Editing a minibinder against a cupin domain protein

A phenylalanine stands out from a strand of the Cupin type-1 domain-containing protein of Cutaneotrichosporon, with a leucine on one side and a methionine on the other. This protein is the target of an 83-residue minibinder.

Target sequence: MPIAAPINLGDEATSQLKIWSTEPHASFNDQELTIMRLEGQFYWHVHPDSDEMFLIIDGDVFVETREGSTDIAQESNVPTASRWLRKGDVFVVPKGTAHRSASPKGASVMFGLKKGALLFMQEDEKDPEAGSQEW

Starting binder sequence: SKRVRAQLEVQNDTDEDVTVFVEYEDDGEPKVEEVEIKADHSKSVFVPLGAEVTVRASEDGPSKKVTAGDPNYSEIVYVSDLQ

The two are predicted to dock like this:
């Protein structure tokens, strides 16, 4: 297999990332890097078997974490910590840490996860089909 | 406690656009999600954790059965396995 061409994060940030995955996707060792456009809110979820890296390419993302508990089915939605992630930031959510994110104006983000990482997401009772994504 | 969904990814590892059907039960009610996936693209579907899911590209063709969120299975279904 030929070596993949370089991916330019700036160029990827200006494309329609939610619909396309042809060149934003990269792999190294047992990790995958995925570039995605976020807008709105992504509900409480957890990767029980993988850390998750955020690298902010453009825009801002608010991330809330619920440290000390892996129980995503819990009724409580109270975070233990929160922070804004800005362009150029790198942030790692450790495996087993429930978190949610919001980007009201939108953001382009590169995620790093192990290949085949599990993702469990809390269902939104007001819209149980929320959370389905097109990549 | 709240209900939890698990991610199921379907990768179109072929060179043609395809439509796949993701079949499962949600609270005892049959669901069929029709998912259009462009060549070399992927789409995710969030299904009830623990659901027995069948993915197919045609009514009479091969299908792939997975249990959503099972750590012993890959969470990725490849279109090439459905043809």
């Amino acid at each position: 297999m030929p070596i993949a061409a370089p991916i330019n994060l700036g160029d990827e940030a200006t494309s329609q990332l939610k619909i396309w995955s042809t060149e934003p996707h990269a792999s190294f060792n047992d990790q995958e890097l995925t570039i995605m456009r976020l807008e709105g809110q992504f509900y409480w979820h957890v990767h029980p078997d993988s850390d998750e890296m955020f690298l902010i390419i453009d825009g801002d993302v608010f991330v809330e974490t619920r440290e000390g508990s892996t129980d995503i089915a819990q009724e409580s939605n109270v975070p233990t910590a929160s922070r804004w992630l800005r362009k150029g930031d790198v942030f790692v959510v450790p495996k087993g840490t429930a978190h949610r994110s919001a980007s009201p104006k939108g953001a382009s983000v590169m995620f790093g996860l192990k290949k085949g990482a599990l993702l469990f997401m809390q269902e939104d009772e007001k819209d149980p089909e929320a959370g389905s994504q097109e990549w | 406690s709240k209900r939890v969904r698990a991610q199921l990814e379907v990768q179109n590892d072929t060179d043609e656009d395809v439509t796949v059907f993701v079949e499962y039960e949600d609270d005892g009610e049959p669901k069929v999600e029709e998912v259009e996936i462009k060549a070399d693209h992927s789409k995710s579907v969030f299904v009830p954790l623990g659901a027995e899911v069948t993915v197919r590209a045609s009514e009479d063709g091969p299908s792939k059965k997975v249990t959503a969120g099972d750590p012993n299975y890959s969470e990725i279904v490849y279109v090439s396995d459905l043809q």

All structures and binding outcomes here are computed predictions, and none comes from an assay.

The binder's first strand initially pairs with the target's strand through backbone hydrogen bonds, while binder Val4, Ala6 and Leu49 gather around the phenylalanine, Phe120. Each step alters the best design so far, called the reference, and is judged against it.

Step 1 makes the edit Phe46→Gln in the binder's fourth strand, where the ring rests on target Leu119 and Met121. The resulting binder is predicted to be far weaker than the reference, and Phe46 stays. No reliable bound position emerges, probably because a polar amide is a poor cover for two hydrophobic side chains.

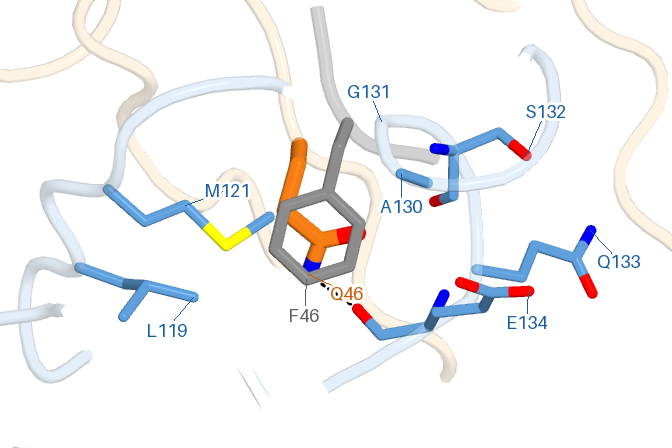
Phe46→Gln near target Leu119 and Met121, with the old side chain gray, the new one orange and target residues blue. Throughout, dashed lines are the polar contacts of just the one model drawn; only those that persist from model to model count as bonds in the text.

Step 2 tries Ser42→Lys in the same strand, where the serine only grazes target Trp135. Relative to the reference, the edit improves predicted binding, and it is carried forward. The lysine reaches target Glu32 and forms a salt bridge, a likely advantage over the short, neutral serine.

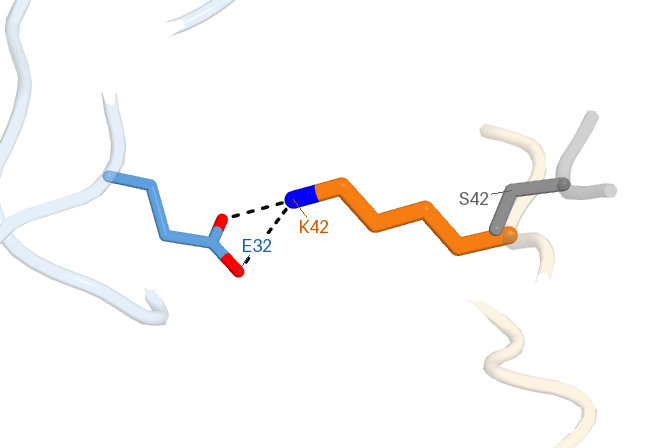
Ser42→Lys with target Glu32.

Step 3 combines Lys43→His in the fourth strand with Gly69→Val in a loop. The lysine has no lasting contact in this reference, and the glycine brushes target Leu118 and Phe120. The computed verdict is a loss, and neither edit is kept. His43 just reaches target Gln133, Val69 finds no stable partner, and the binder shifts, its Glu75 leaving target Leu118. Either edit could be responsible.

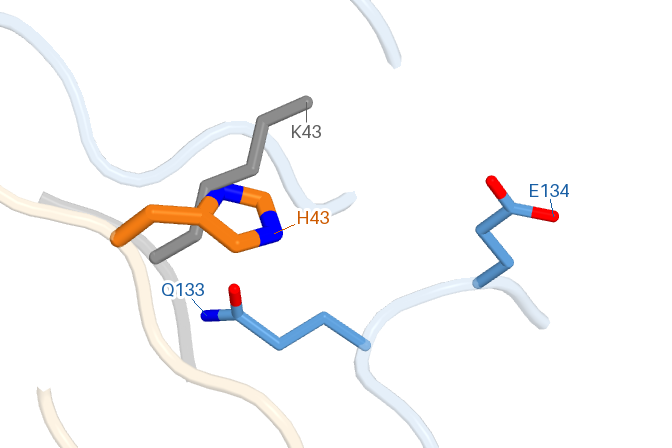
Lys43→His with target Gln133 and Glu134.

Step 4 introduces His41→Phe at a fourth-strand position in faint contact with target Glu23. This binder is predicted to be stronger and becomes the reference. Phe41 makes no persistent contact, although binder Glu75 now rests against target Gly116. The local contacts do not explain the gain.

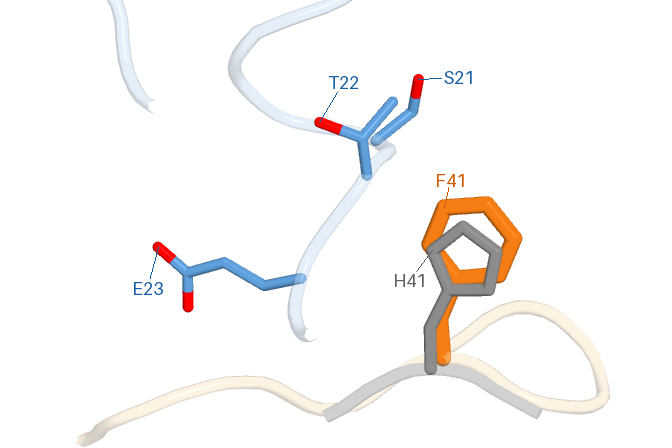
His41→Phe with target Ser21, Thr22 and Glu23.

Step 5 tests Arg5→Tyr in the first strand. The arginine pairs its backbone with target Met121 and forms a salt bridge to target Glu123. The edit makes for a much poorer predicted binder and is dropped. Tyrosine keeps the backbone bond and lies against target Glu123 and Lys126, but has no charge to offer. Binder Arg3 also loses its bridge to Glu123, so the cost probably reflects both missing ion pairs.

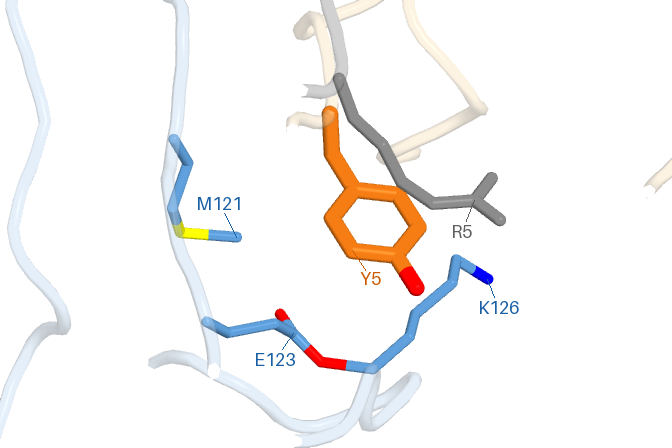
Arg5→Tyr with target Met121, Glu123 and Lys126.

Step 6 makes Leu49→Phe at a loop position that leans on target Phe120. The verdict is a large predicted loss, so leucine remains. The new ring still touches Phe120, and the contacts alone give no explanation. A larger, flat side chain may fit badly into space shared with binder Val4 and Ala6.

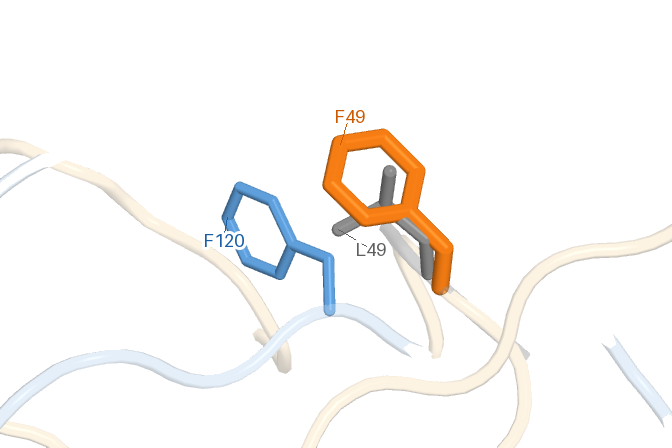
Leu49→Phe with target Phe120.

Step 7 applies Phe46→Met to the ring covering target Leu119 and Met121. With methionine the binder is predicted to be weaker, and the reference stands. Both contacts survive. The milder penalty than with glutamine suggests that hydrophobicity supplies part of what this position needs, and a broad, rigid ring adds more.

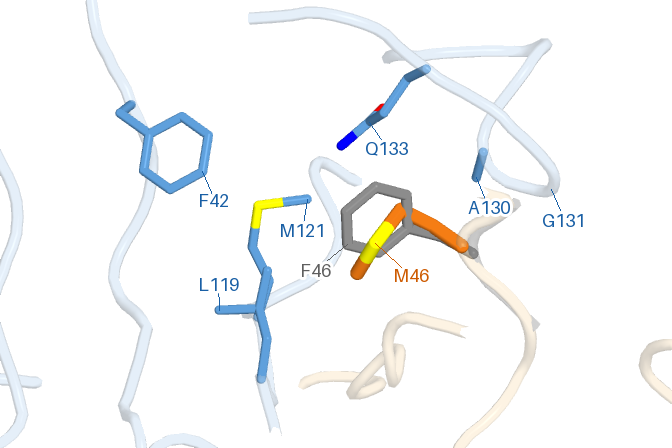
Phe46→Met with target Phe42, Leu119 and Met121.

Step 8 tries Lys42→Leu on the residue bridging to target Glu32. Relative to the reference, modelled binding is poorer, and lysine is retained. Leucine only skims target Thr22, while binder Glu75 and Ile76 lose touch with target Gly116. Like serine, it leaves Glu32 without this positive partner, a plausible cause of the decline.

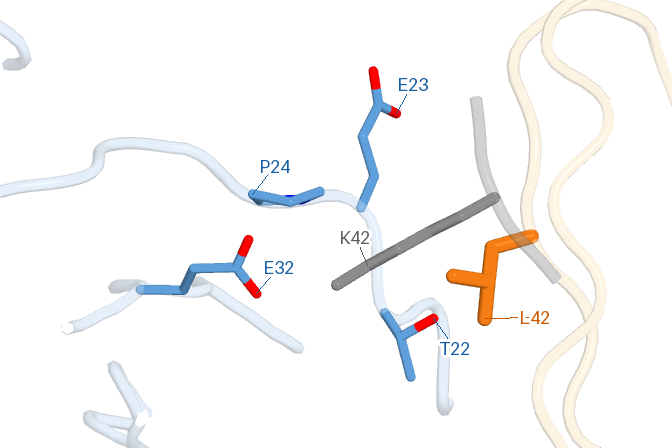
Lys42→Leu with target Thr22, Glu23, Pro24 and Glu32.

Step 9 introduces Gly69→Met where the binder's loop passes lightly over target Leu118 and Phe120. The computed verdict is a large loss, and glycine stays. The variant cannot be placed on the target with confidence. This loop may need glycine's small size or backbone freedom, an idea consistent with the valine variant of step 3.

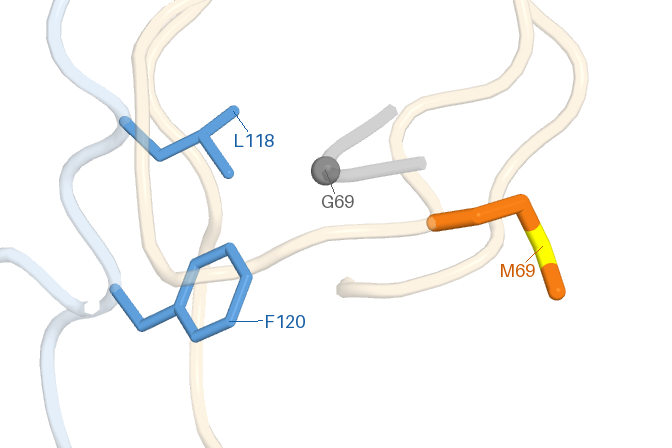
Gly69→Met, laid onto the earlier design's pose, with target Leu118 and Phe120.

Step 10 pairs Gln11→Arg in the first strand with Lys38→Glu in a loop. Neither original residue has a regular partner on the target. The binder with both edits is predicted to be stronger and becomes the reference.

Arg11 takes over the salt bridge to target Glu32 from binder Lys42, despite coming close to the positive target Lys115. Lys42 now pairs its backbone with target Trp20, binder Phe41 settles against that tryptophan, and binder Tyr78 hydrogen bonds to Lys115. Glu38 makes no lasting contact. The rearrangement plausibly explains the gain, but neither edit is tested alone, so the credit belongs to the pair.

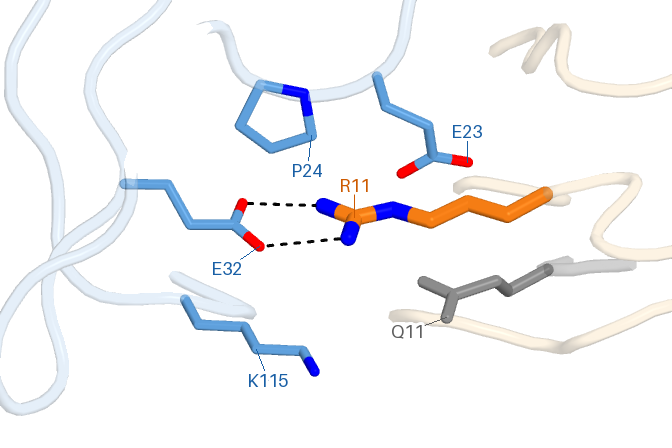
Gln11→Arg with target Glu23, Pro24, Glu32 and Lys115.

Step 11 combines Lys2→Gln with Phe46→Gln. The lysine, in the binder's opening loop, bonds backbone to backbone with target Ala73 and touches target Glu75 and Gln122. The phenylalanine covers target Leu119, Met121 and Ser132. Together the edits make predicted binding far poorer, and both are discarded. No dependable complex is found. Phe46→Gln did the same alone, so little can be learned about position 2.

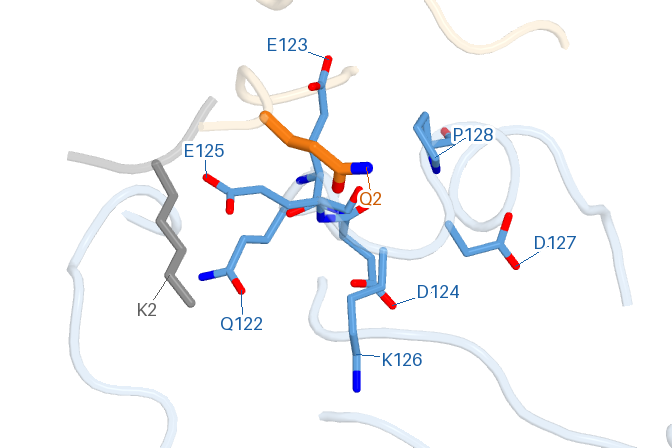
Lys2→Gln, laid onto the earlier design's pose, with target residues Gln122 through Pro128.

Step 12 makes Glu75→Asn in a binder loop that loosely meets target Gly116, Ala117 and Leu118. The verdict is a predicted gain, and the edit joins the reference. Asn75 sits against Gly116 and Leu118 and hydrogen bonds to the backbone of Ala117. A short, neutral amide, able to donate as well as accept hydrogen bonds, probably suits this stretch of backbone better than a carboxylate.

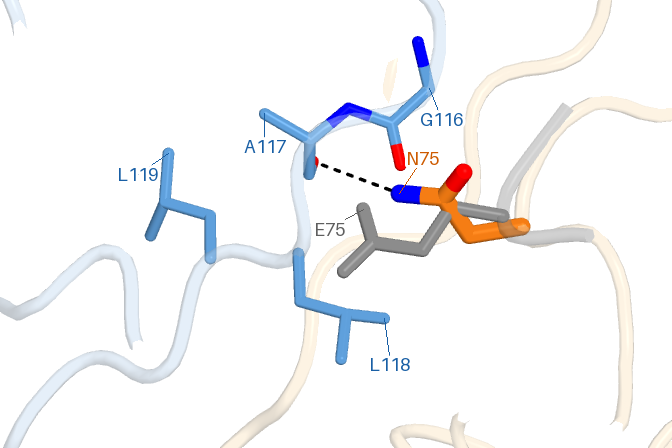
Binder Glu75→Asn with target Gly116, Ala117, Leu118 and Leu119.

Step 13 tests Arg3→Tyr in the opening loop, where arginine holds target Glu123 by both a backbone hydrogen bond and a salt bridge. This binder is predicted to be weaker than the reference and is set aside. Tyrosine merely grazes target Met121 and Glu123, and binder Lys2 slips off target Glu75. The ion pair may help keep the surrounding backbone in place.

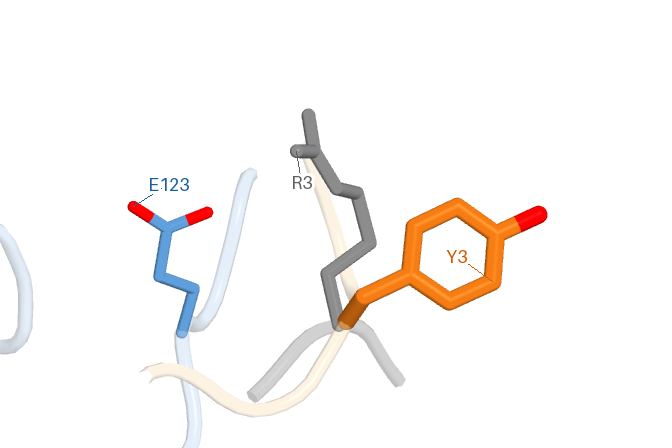
Arg3→Tyr with target Glu123.

Step 14 joins Arg5→Glu to Ile76→Lys. The arginine engages target Met121 and Glu123, while the isoleucine, in the seventh strand, lies against target Lys115 and Gly116. Relative to the reference, the pair gives a far poorer predicted binder, and neither edit is kept. Its placement on the target is uncertain. Each edit would bring like charges together, Glu5 near Glu123 and Lys76 near Lys115, so either or both may contribute.

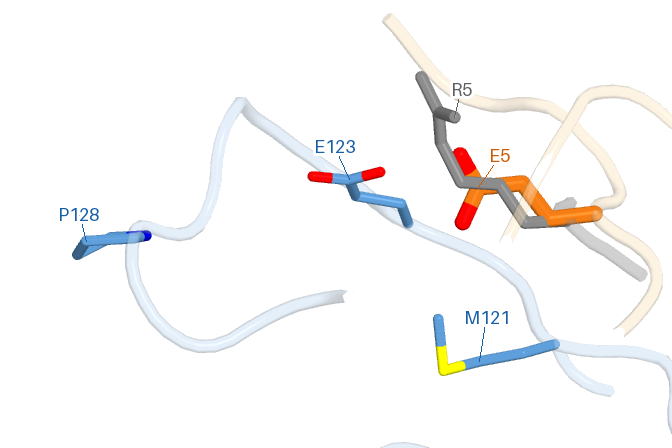
Arg5→Glu with target Met121, Glu123 and Pro128.

Step 15 tries Leu49→Gln at the loop contact with target Phe120. The computed verdict is a loss, leaving the reference unchanged. Glutamine still meets the ring, but its polar end is presumably a poorer match. Since phenylalanine fares worse still, this position seems to select for shape as well as hydrophobicity.

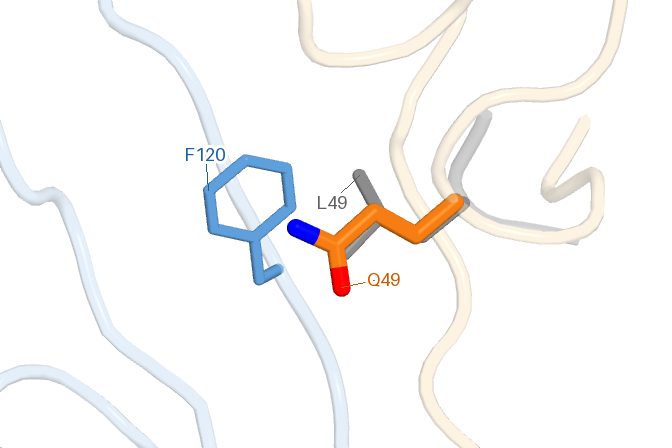
Leu49→Gln with target Phe120.

Step 16 applies Phe41→Tyr to the ring now resting on target Trp20. The binder with tyrosine is comparable to the reference in predicted strength, and Phe41 stays. The Trp20 contact persists, and the added hydroxyl appears neither to help nor to interfere.

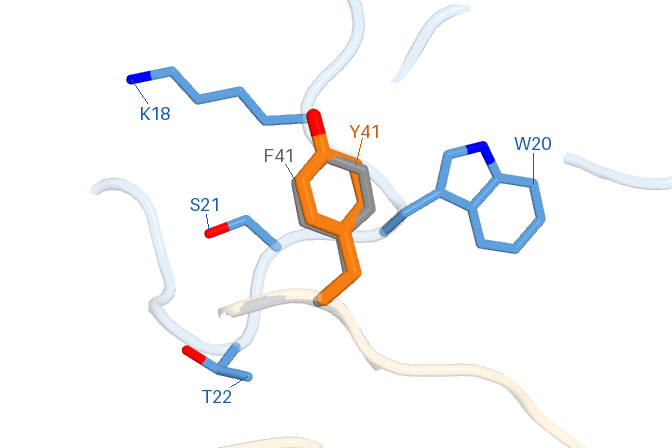
Phe41→Tyr with target Lys18, Trp20, Ser21 and Thr22.

Step 17 introduces Pro71→Trp at a loop position just within reach of target Leu118. The edit makes modelled binding poorer and is dropped. Tryptophan contacts target Pro48 and Leu118, but binder Asp40 and Lys42 lose their backbone bonds to target Thr22 and Trp20, respectively. Binder Phe41 also moves from Trp20 to Thr22. Accommodating the bulky ring apparently costs more in backbone pairing than the added contacts return.

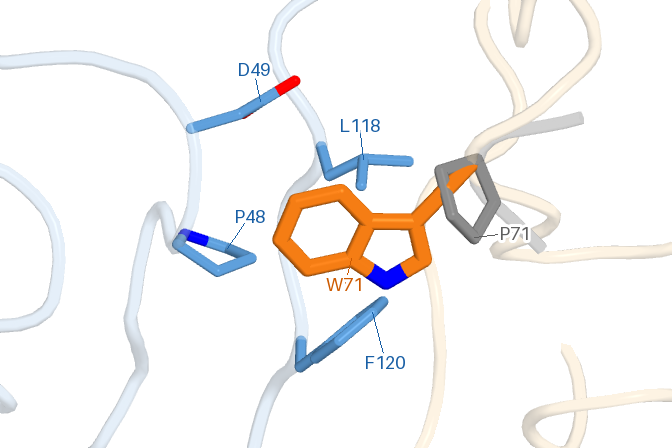
Pro71→Trp with target Pro48, Asp49, Leu118 and Phe120.

Step 18 combines Asp13→Asn, at a loop residue that brushes target Thr22, with Phe41→Trp, at the contact with target Trp20. The predicted verdict is neutral, and neither edit is adopted. Both new residues keep the old contacts. Position 41 seems tolerant of different aromatic rings, although opposing effects of the two edits cannot be excluded.

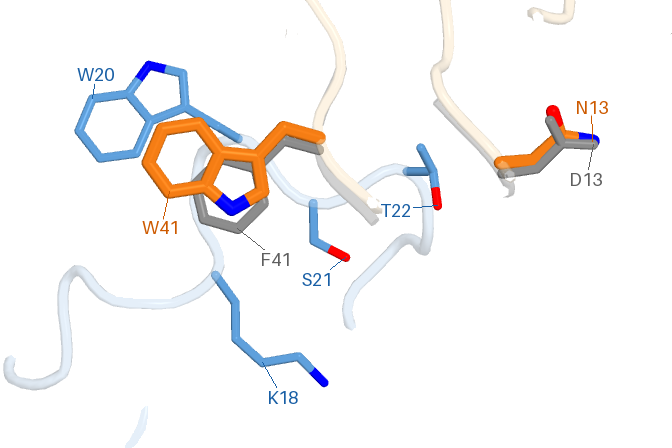
Phe41→Trp and Asp13→Asn with target Lys18, Trp20, Ser21 and Thr22.

Step 19 makes Arg3→Gln, replacing a residue that grips target Glu123 through backbone and side chain. This binder is predicted to be weaker, so arginine remains. Glutamine has only glancing contact with target Met121, Gln122 and Glu123, and binder Ser1 and Lys2 lose their hydrogen bonds to target Glu75 and Ala73. Two quite different neutral replacements both loosen this loop, which suggests that the charge matters.

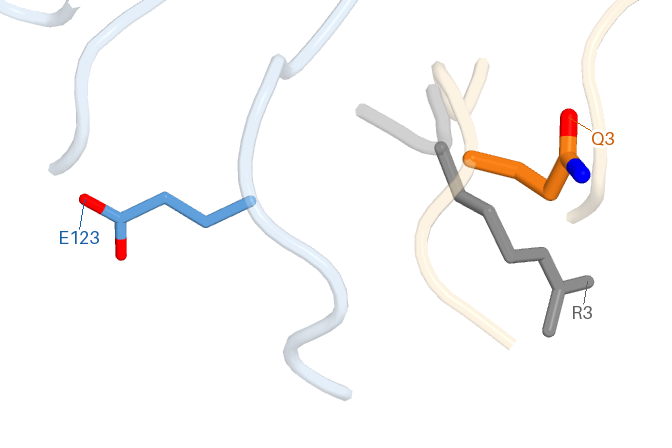
Arg3→Gln with target Glu123.

The best design overall is the reference established in step 12. It carries Gln11→Arg, Lys38→Glu, His41→Phe, Ser42→Lys and Glu75→Asn, and is predicted to bind far better than the starting design, with a confidently modelled interface.

Final binder sequence: SKRVRAQLEVRNDTDEDVTVFVEYEDDGEPKVEEVEIEADFKKSVFVPLGAEVTVRASEDGPSKKVTAGDPNYSNIVYVSDLQ

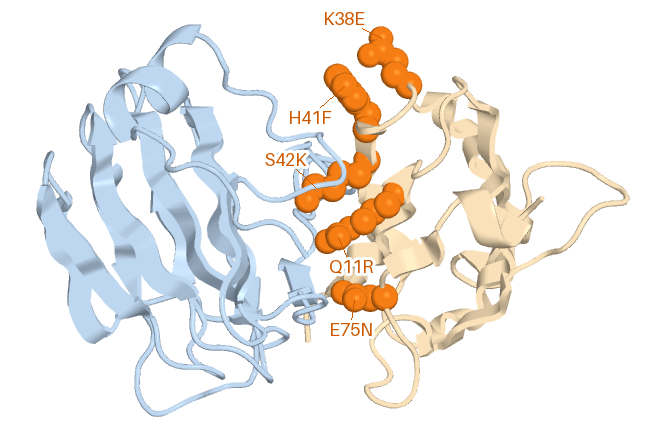
The whole final complex, with the target pale blue, the binder pale orange and side chains that differ from the start as orange spheres.

For this target, the predictions favor a binder whose first strand and opening loop pair with target Leu119 through Glu123, supported by well-fitted hydrophobic side chains. Phenylalanine is preferred at binder position 46, over target Met121, and leucine at 49, against target Phe120 alongside the unedited binder Val4 and Ala6. Arginines at binder positions 3 and 5 answer target Glu123, while target Glu32 appears to want a positive partner, supplied first by Lys42 and later by Arg11. Binder Asn75 suits the backbone around target Ala117, and several aromatic rings serve at position 41 against target Trp20.

The predictions disfavor polar residues at binder positions 46 and 49, a bulky ring at 49 or 71, a larger residue in place of Gly69, and loss of positive charge at 3 or 5. They also caution against adding contacts at the expense of the backbone pairing with target Trp20 and Thr22.